Client: The site is crowded with arginine and lysine, interspersed with aromatic rings, a proline and an asparagine. How does an antibody Fv replace the water around so much charge and still fit the uncharged parts? The target is a restriction endonuclease type IV Mrr domain-containing protein from a Candidatus Bathyarchaeota archaeon.

Target: MSIRRSRTQPYEKGRGFEYKVKRHLEGVGYTVFRSGGSRGPADLVAIKRDEVLLIQCRLHGYLNPKRRERLRVLAGNLGARAILAYREGRRLTLEVIWGGGGGGGR

Starting Fv: VH: EVQLVESGGGLVQPGGSLRLSCAASGFTLSNHYMTWVRQAPGKGLEWVSYIQPFAEHTYYADSVKGRFTISRDNSKNTLYLQMNSLRAEDTAVYYCARIGVDIDSSAFDVWGQGTLVTVSS VL: DIQMTQSPSSLSASVGDRVTITCQASQDIEDDLNWYQQKPGKAPKLLIYDTDNLHTGVPSRFSGSGSGTDFTFTISSLQPEDIATYYCQQDYDYQGTFGQGTKVEIK

This is the structural model for those sequences.
């Protein structure tokens, strides 16, 4: 098992941000799972009593068009929300890509 | 026919400004991510900037951040690159390109012919 | 930032030869890799997107493979019209970084 230093490894810098997003969501009451580098459409899955969030973490606020659409479709199929997490200045921002179309139908 | 045509290149002194235009035909520019890519003489391709569809979000390479501004005019179906505080290292052929074919791609699927910008005393 | 390293920087081969170009990303980019062809004096042209999908109208002698950090571009039987510089490009992050290019020539 190797420990990567965040400052010298671009991949580790991205992982550091994933952990910050995870800790934030845990702090507001979600149970959060990381995908662990598998090729799934989400970096994190956050679960609360009545909510499922599918979250992609991108430090600079970019998620390419194909991955935005894949996340949106998966969220729609599952009745989940599709979230892009990024840093804007010093603020963590959670952009809703898809608000759970089934849920919107109340 | 889908087409992109760049214009506005030319010779400019260091510290000067230039605005490039990219006219789109055969598709609605505002429905796509649009990008600028440059290529210095004898060198490889370098991404410069892109703009999201429908949104105001823009992104820039570090080498041009604060000096270049990407924008579009949807009524003219035209993309722009405003280049200020030009430097010799900005000398390149500038291409505009369209990003994405469908949900299957984020590649640059349509390119213009390029316009040459020369920054020289 | 994601760095893209192509190998080789140039090559020379005969018509009919199998040509292989590799591209290595400095981090896992999943399958977010594209290949472009640029002929002298012309704009780049998309050949392959999302690692292994041929763009419309691209001949089947072109192919791509790989995942994660290591990617390969292949021309199964080099033709005279394939003289060009080939670029890989990641679209995983916002910078859309290109490899430095591989110049392919015919002997």
């Amino acid at each position: 098992m190797s420990i990567r230093r965040s400052r010298t490894q671009p991949y580790e810098k991205g992982r550091g941000f994933e952990y910050k997003v995870k800790r934030h969501l845990e702090g507001v009451g979600y149970t959060v799972f990381r995908s662990g580098g598998s090729r799934g459409p989400a970096d994190l899955v956050a679960i609360k009593r009545d909510e499922v969030l599918l979250i992609q973490c991108r430090l600079h606020g970019y998620l390419n068009p194909k991955r935005r659409e894949r996340l949106r479709v998966l969220a729609g199929n599952l009745g989940a929300r599709a979230i892009l997490a990024y840093r804007e200045g010093r603020r963590l921002t959670l952009e809703v890509i898809w608000g759970g179309g089934g849920g919107g139908g109340r | 026919e889908v087409q992109l045509v760049e214009s506005g290149g030319g010779l400019v002194q260091p510290g000067g400004s230039l605005r490039l235009s990219c006219a789109a035909s055969g598709f609605t520019l505002s429905n796509h991510y649009m990008t600028w890519v440059r290529q210095a003489p004898g060198k490889g391709l370098e991404w410069v900037s892109y703009i999201q569809p429908f949104a105001e979000h823009t992104y820039y390479a570090d080498s041009v951040k604060g000096r270049f501004t990407i924008s579009r005019d949807n009524s003219k179906n035209t993309l722009y690159l405003q280049m200020n505080s030009l430097r010799a290292e900005d000398t390149a052929v500038y291409y505009c390109a369209r990003i994405g074919v469908d949900i299957d791609s984020s590649a640059f699927d349509v390119w213009g012919q390029g316009t040459l910008v020369t920054v020289s005393s | 930032d994601i760095q893209m390293t192509q190998s080789p920087s140039s090559l020379s081969a005969s018509v009919g030869d199998r040509v292989t170009i590799t591209c290595q990303a400095s981090q896992d980019i999943e399958d977010d890799l594209n290949w472009y062809q640029q002929k002298p004096g012309k704009a780049p042209k998309l050949l392959i997107y999302d690692t292994d999908n041929l763009h419309t109208g691209v001949p089947s002698r072109f192919s791509g493979s790989g995942s994660g950090t290591d990617f390969t571009f292949t021309i199964s039987s080099l033709q005279p019209e394939d003289i060009a510089t080939y670029y890989c490009q990641q679209d995983y992050d916002y910078q859309g970084t290109f490899g430095q290019g591989t110049k392919v020539e015919i002997k």

Consultant: The structures and outcomes here are all predictions, with no measurements behind them. H: and L: mark the binder's heavy and light chains, target residues have no prefix, and numbering is sequential along each chain.

At the start, light-chain carboxylates meet Lys66, Arg67 and Arg70 on a target helix. Binder tyrosines rest against Arg58, Tyr62 and Pro65, and H:Ser106 hydrogen-bonds to Asn64. Each step is judged against the baseline, the best design so far.

Client: The first step is L:Glu30→His/L:Asp91→Tyr. L:Glu30 forms a salt bridge with Arg67, and the L:Asp91 backbone bonds to Asn64. Does binding improve?

Consultant: No, predicted binding declines. No reliable pose emerges, so the cause is uncertain, though losing two acids beside a basic surface is a plausible cost.

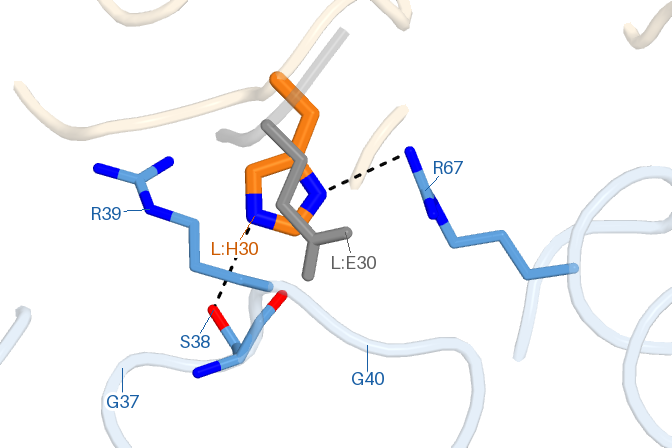
L:Glu30→His near Arg39 and Arg67, with the old side chain gray, the new one orange and target residues blue. Throughout, dashed lines are the polar contacts of just the one model drawn; the description keeps to bonds found in a majority of the models.

Client: Evaluate H:Ser105→Asp/L:Tyr92→Ile. The serine grazes Lys66, and the tyrosine lies against Arg58.

Consultant: It probably underperforms the baseline, and its placement is unresolved. Isoleucine may miss the broad contact that a flat ring offers arginine, but either mutation could be responsible.

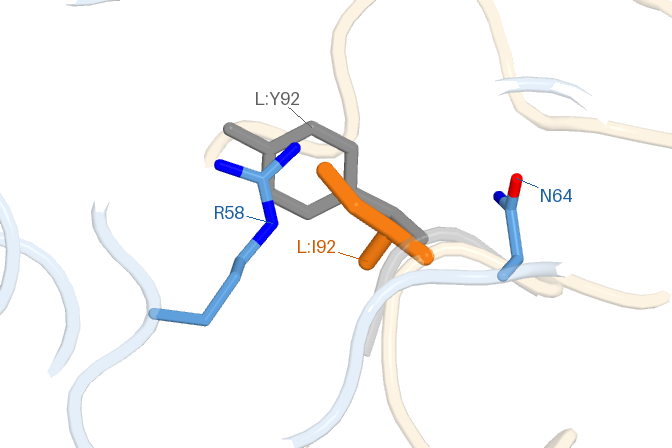
L:Tyr92→Ile with Arg58 and Asn64.

Client: L:Gly96, in CDR-L3, has no lasting target contact. Does L:Gly96→His make a better binder?

Consultant: Yes, it is predicted to, and it enters the baseline. The histidine presses against Tyr62 and hydrogen-bonds to it. A polar ring probably fills space that glycine leaves empty beside this target loop.

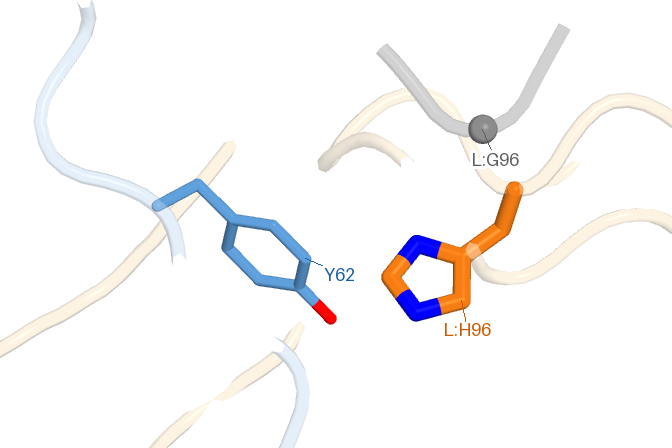
L:Gly96→His with Tyr62.

Client: Next is L:Asp28→Gln/L:Asp91→Phe. In this baseline L:Asp28 pairs with Arg39, and L:Asp91 keeps its backbone bond to Asn64. Is binding improved?

Consultant: No, computed binding falls, with no dependable pose. Glutamine cannot form a salt bridge, and phenylalanine may disturb the loop near Asn64, but the effects are not separated.

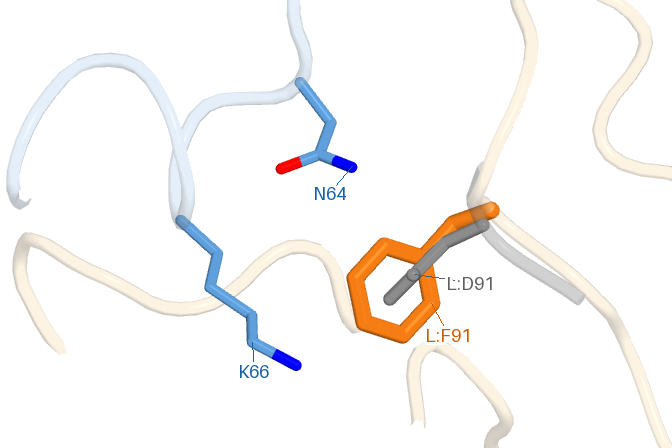
L:Asp91→Phe with Asn64 and Lys66.

Client: How does L:Asp32→Ser compare? This CDR-L1 aspartate bonds to Asn64 and bridges to both Lys66 and Arg67.

Consultant: It probably falls far below the baseline, and the complex has no trustworthy arrangement. This lone mutation isolates the position. Serine is shorter and neutral, so it presumably cannot hold the amide and both positive groups together.

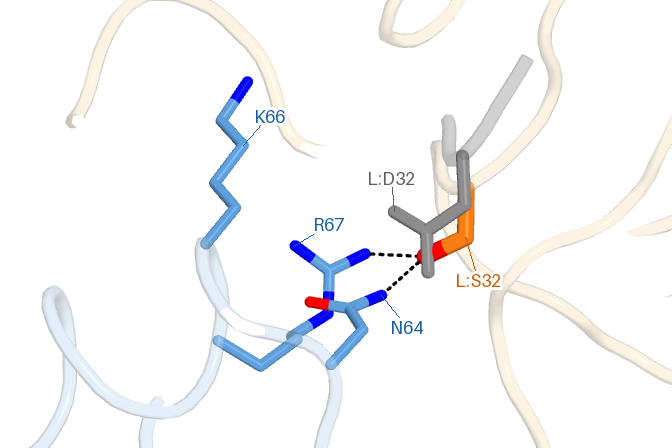
L:Asp32→Ser with Asn64, Lys66 and Arg67.

Client: Does H:Val101→Ile/H:Ser106→Asn make a better binder? Both CDR-H3 residues currently touch Pro65.

Consultant: No, a far worse one by prediction, with no settled pose. Both side chains grow, which may crowd the rigid proline at the start of the helix.

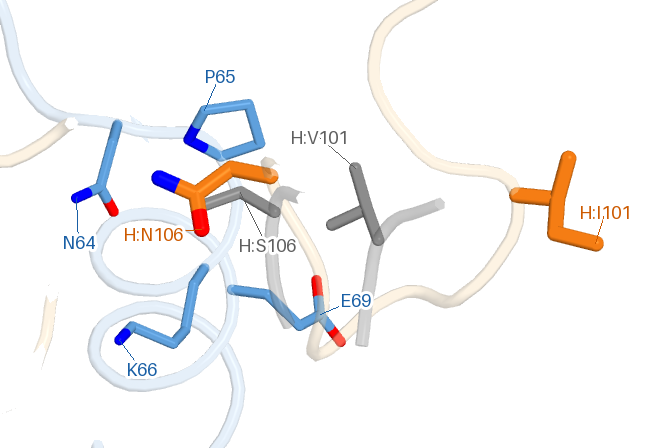
H:Val101→Ile/H:Ser106→Asn with Asn64, Pro65, Lys66 and Glu69.

Client: L:Asp32→Tyr/L:Tyr94→Val changes the partner of Asn64, Lys66 and Arg67, plus a ring resting on Tyr62. Does binding improve on the baseline?

Consultant: No, modelled binding drops sharply, and the new contacts cannot be assigned. Losing L:Asp32 could be enough, judging by the serine variant, so the valine's share is unknown.

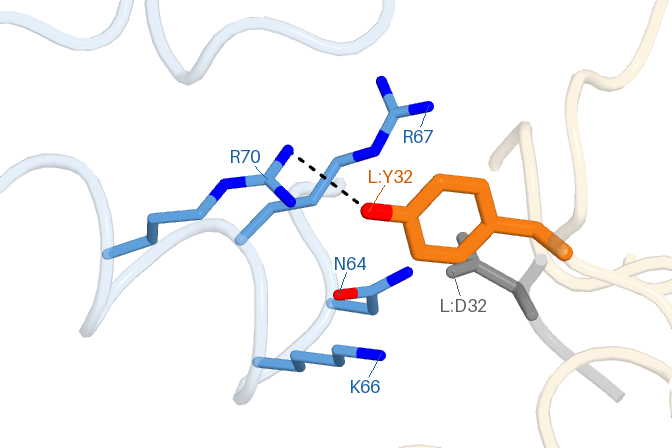
L:Asp32→Tyr with Asn64, Lys66, Arg67 and Arg70.

Client: Assess H:Tyr59→Glu/L:Asp32→Asn/L:Asp50→Tyr. H:Tyr59 touches Tyr62 and bonds to the Gly61 backbone. L:Asp32 has the same partners as before, and L:Asp50 pairs with Lys66 and Arg70.

Consultant: It probably trails the baseline by a wide margin, without a clear binding geometry. Asparagine keeps roughly the shape of aspartate but lacks its charge. Removing two acids facing the helix is a likely cause, although the heavy-chain mutation may contribute.

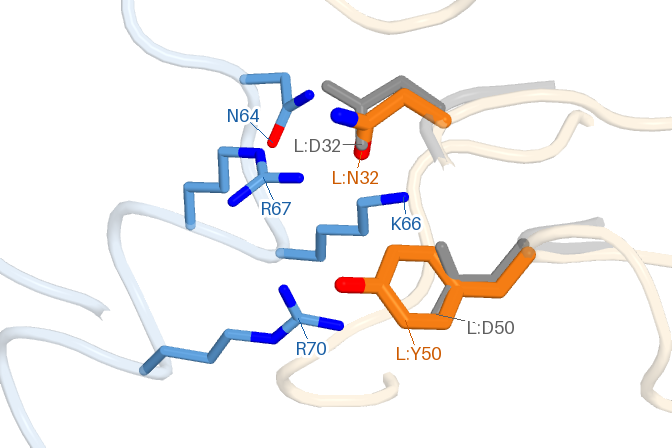
L:Asp32→Asn/L:Asp50→Tyr laid onto the earlier design's pose, with Asn64, Lys66, Arg67 and Arg70.

Client: Is the binder better with H:Asn31→Asp/H:Asp104→Asn? H:Asn31 has no consistent contact, while H:Asp104 forms a salt bridge with Arg70.

Consultant: Yes, the prediction is better, and both mutations carry forward. H:Asp31 still has no steady partner, and H:Asn104 only brushes Lys66 and Arg70. Elsewhere, H:Ser106 gains packing against Asn64 and L:Asp32 against Arg67, while H:Tyr59 loses its packing on Tyr62. These contacts do not clearly explain the gain, but they suggest that some salt bridges are dispensable.

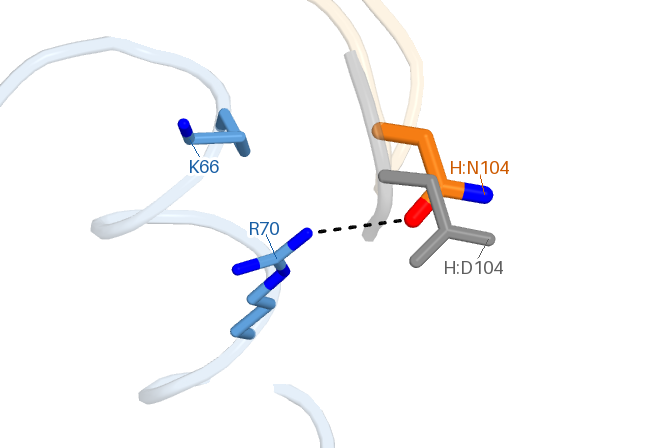
H:Asp104→Asn with Lys66 and Arg70.

Client: Now H:Tyr33→His/H:Gln52→Asn/H:Asp102→Gly. The tyrosine sits against Pro65, the glutamine has no stable contact, and the aspartate skims Lys66. Does binding improve?

Consultant: Yes, predicted binding improves, and all three join the baseline. H:His33 still meets Pro65, H:Asn52 remains unengaged, and H:Gly102 lightly touches Lys66 and Glu69. H:Ser106 trades its Pro65 contact for hydrogen bonds to Asn64 and the Lys66 backbone, and H:Tyr59 returns to Tyr62. Glycine may let CDR-H3 settle differently, but no single mutation can take the credit.

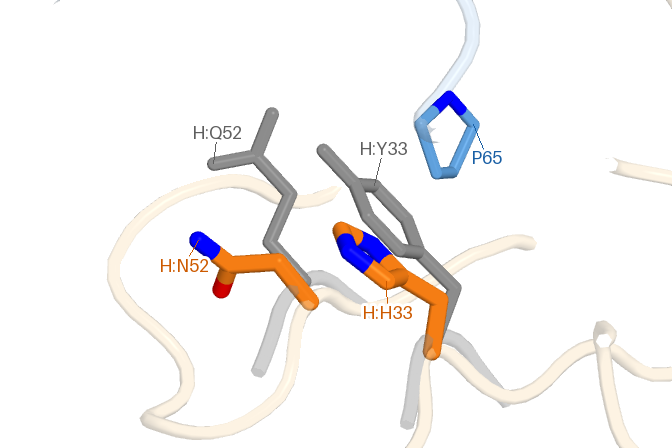
H:Tyr33→His/H:Gln52→Asn with Pro65, the old binder laid onto the new pose.

Client: Evaluate H:Ser106→Tyr/L:Tyr94→Phe. The serine makes those bonds to Asn64 and Lys66, and L:Tyr94 lies against His60 and Tyr62.

Consultant: It probably does far worse than the baseline, and no convincing pose appears. Phenylalanine removes only a hydroxyl, whereas tyrosine puts a large ring in place of a small hydrogen-bonding group. I suspect the latter, though neither is isolated.

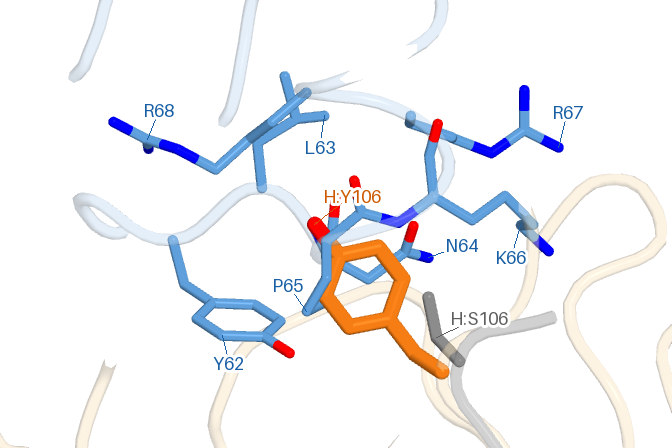
H:Ser106→Tyr laid onto the earlier design's pose, with the target stretch from Tyr62 to Arg68.

Client: Does L:Asp28→Ser/L:Asp32→Arg/L:Tyr92→Trp make a better binder? L:Asp28 pairs with Arg39, L:Asp32 holds Asn64, Lys66 and Arg67, and L:Tyr92 leans on Arg58.

Consultant: No, a much worse one is predicted, in a different pose. L:Ser28 touches Pro10 and Tyr11, while L:Trp92 keeps Arg58 and makes a backbone-to-backbone bond with Asn64. L:Arg32 lies near Arg39 and Arg67, so repulsion probably replaces attraction.

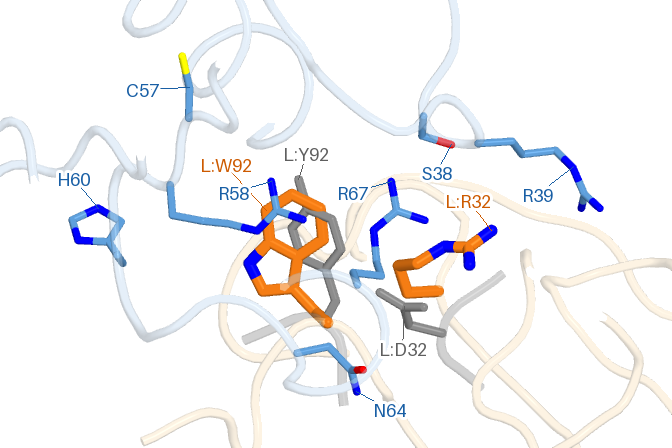
L:Asp32→Arg/L:Tyr92→Trp with Arg39, Arg58, Asn64 and Arg67.

Client: Take H:Ser106→Trp/L:Asp31→Tyr/L:Asp32→Gln. H:Ser106 and L:Asp32 both engage Asn64 and Lys66, and both aspartates pair with Arg67. Is binding stronger?

Consultant: No, it is expected to be far weaker, and the binder cannot be placed with confidence. Added bulk and lost charge probably disrupt the same short target segment.

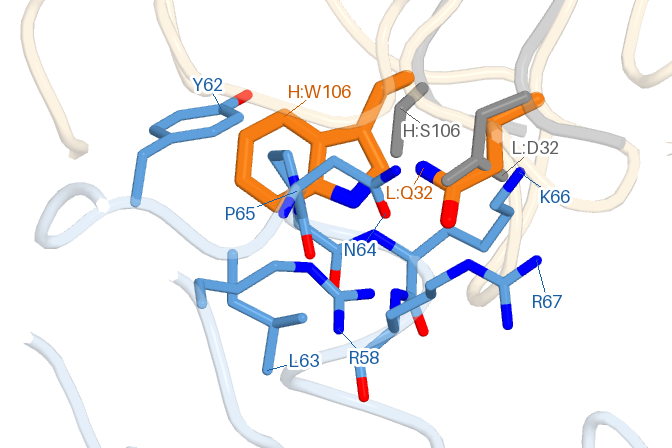
H:Ser106→Trp/L:Asp32→Gln laid onto the earlier design's pose, with Asn64, Pro65, Lys66 and Arg67.

Client: How does L:Tyr94→Thr alone affect the design? The ring contacts His60 and Tyr62.

Consultant: It probably underperforms the baseline. Threonine still reaches Tyr62 but loses His60, and H:Tyr59 loses its bond to Gly61, although L:Glu30 gains a salt bridge with Arg58. The larger ring seems to span this loop better.

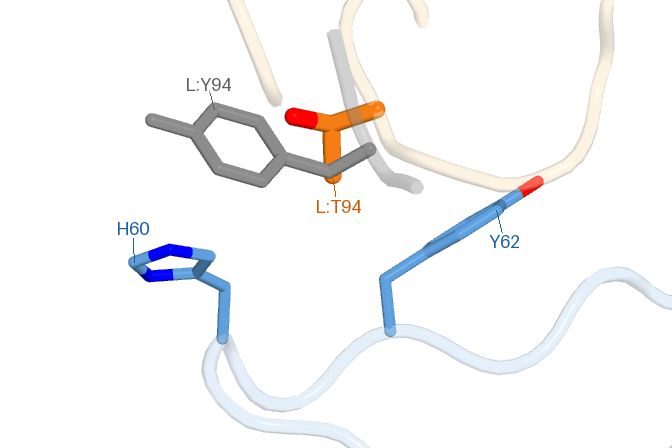
L:Tyr94→Thr with His60 and Tyr62.

Client: Does H:His57→Lys/L:Asp93→Ser give a better binder? The CDR-H2 histidine just reaches Glu95, and the aspartate grazes His60 and Tyr62.

Consultant: Yes, by prediction it does, and both are kept. H:Lys57 forms a salt bridge with Glu95, on a target strand, and bonds to the Gly61 backbone, despite the nearby positive Arg68. L:Ser93 only brushes Tyr62. Lysine's reach and charge offer a plausible explanation, though the serine may also contribute.

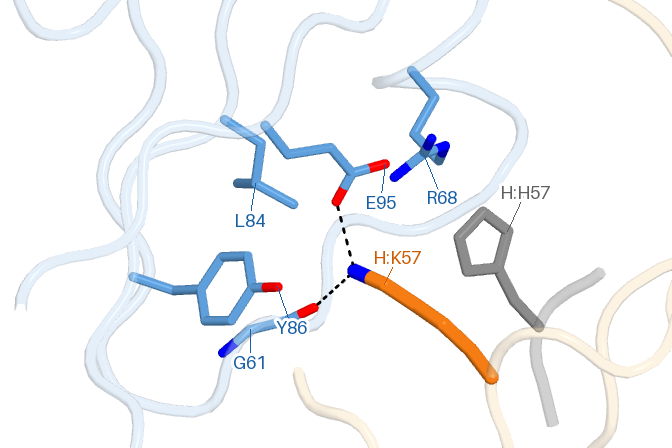
H:His57→Lys with Gly61, Arg68 and Glu95.

Client: L:Ile29, in CDR-L1, makes no persistent target contact. Does L:Ile29→Val improve binding?

Consultant: No, computed binding is about on a par, so the baseline stays. Valine has no steady contact either, and trimming one carbon probably changes little.

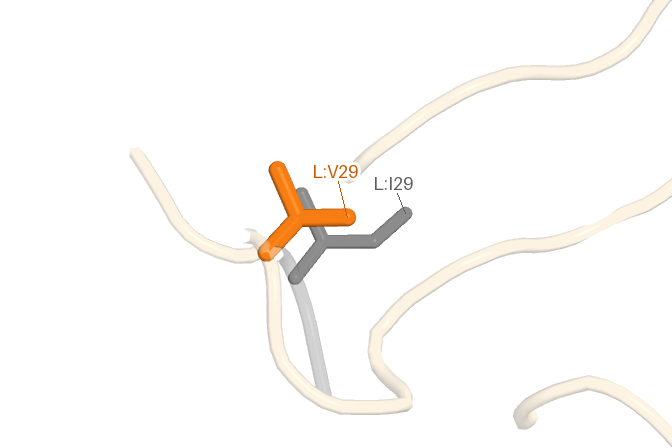
L:Ile29→Val, with no target residue close enough to draw.

Client: Assess H:Ser106→Asn/L:Asp28→Arg. The serine touches Pro65 and bonds to Asn64 and the Lys66 backbone, while the aspartate pairs with Arg39.

Consultant: It probably falls far short of the baseline. H:Asn106 rests against Asn64, Pro65 and Lys66 without serine's hydrogen bonds, and L:Arg28 merely skims Ser38, with no salt bridge. Either loss could matter.

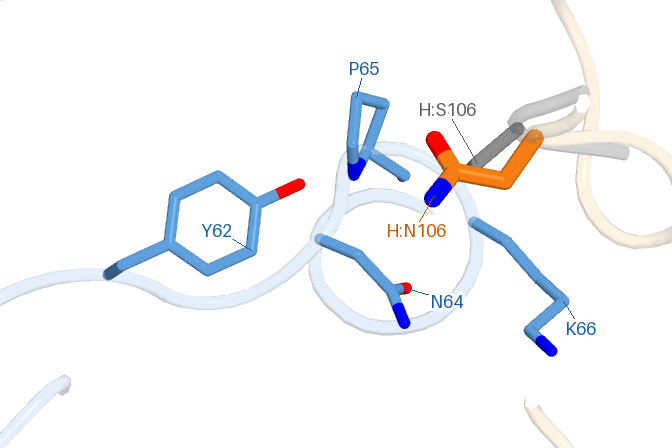
H:Ser106→Asn with Tyr62, Asn64, Pro65 and Lys66.

Client: Does H:Ile99→Leu/L:Ser93→Asp make a better binder? The old residues lightly touch Pro65 and Tyr62, respectively.

Consultant: No, it is predicted to be much the same, and neither is kept. H:Leu99 packs against Pro65 and L:Asp93 bonds to His60. However, H:Ser106 and L:Asp91 each lose a hydrogen bond to Asn64, and L:Glu30 approaches the like-charged Asp43. Gains and losses may cancel.

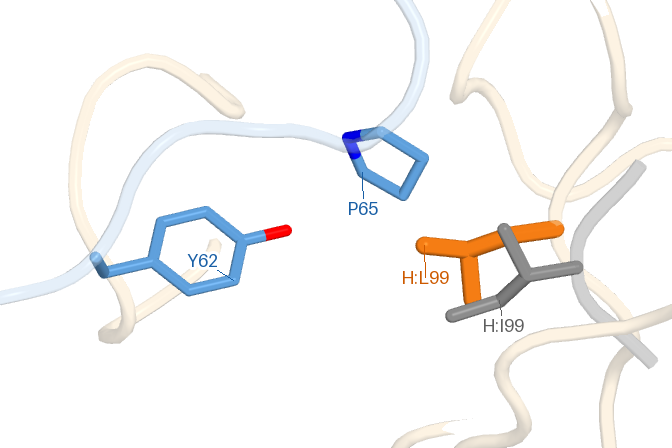
H:Ile99→Leu with Tyr62 and Pro65.

Client: Which design is best overall?

Consultant: The one with H:Asn31→Asp/H:Tyr33→His/H:Gln52→Asn/H:His57→Lys/H:Asp102→Gly/H:Asp104→Asn and L:Asp93→Ser/L:Gly96→His. It is predicted to bind far better than the start, with moderate confidence in its modelled interface.

Its sequence: VH: EVQLVESGGGLVQPGGSLRLSCAASGFTLSDHHMTWVRQAPGKGLEWVSYINPFAEKTYYADSVKGRFTISRDNSKNTLYLQMNSLRAEDTAVYYCARIGVGINSSAFDVWGQGTLVTVSS VL: DIQMTQSPSSLSASVGDRVTITCQASQDIEDDLNWYQQKPGKAPKLLIYDTDNLHTGVPSRFSGSGSGTDFTFTISSLQPEDIATYYCQQDYSYQHTFGQGTKVEIK

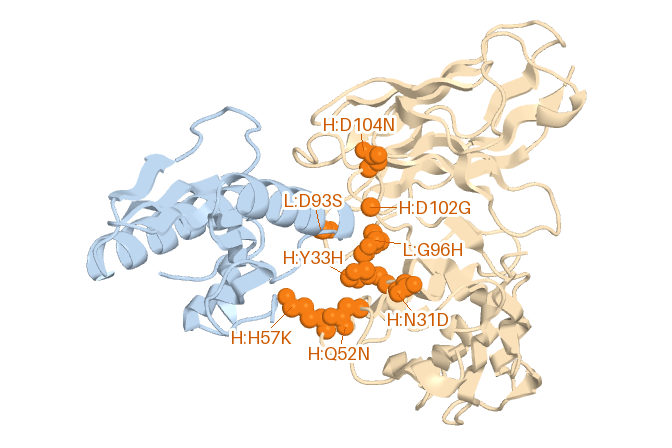
The whole final complex, with the target pale blue, the binder pale orange and side chains that differ from the start as orange spheres.

Client: What does this target want from a binder?

Consultant: The predictions favor light-chain acids facing the basic patch. The clearest case is L:Asp32, which joins Asn64, Lys66 and Arg67. Acids at L:28, L:30, L:31, L:50 and L:91 appear to support it, though they change only alongside other mutations. Charge seems to need local matching, since the best design does without the acids at H:102 and H:104 and places H:Lys57 opposite Glu95.

They also favor rings around Tyr62, especially L:Tyr94 and L:His96, and they retain L:Tyr92 against Arg58 and a small, hydrogen-bonding serine at H:106. They argue against neutralizing or reversing the charge at L:32, shrinking the side chain at L:94 and, on evidence from combined mutations only, enlarging H:106.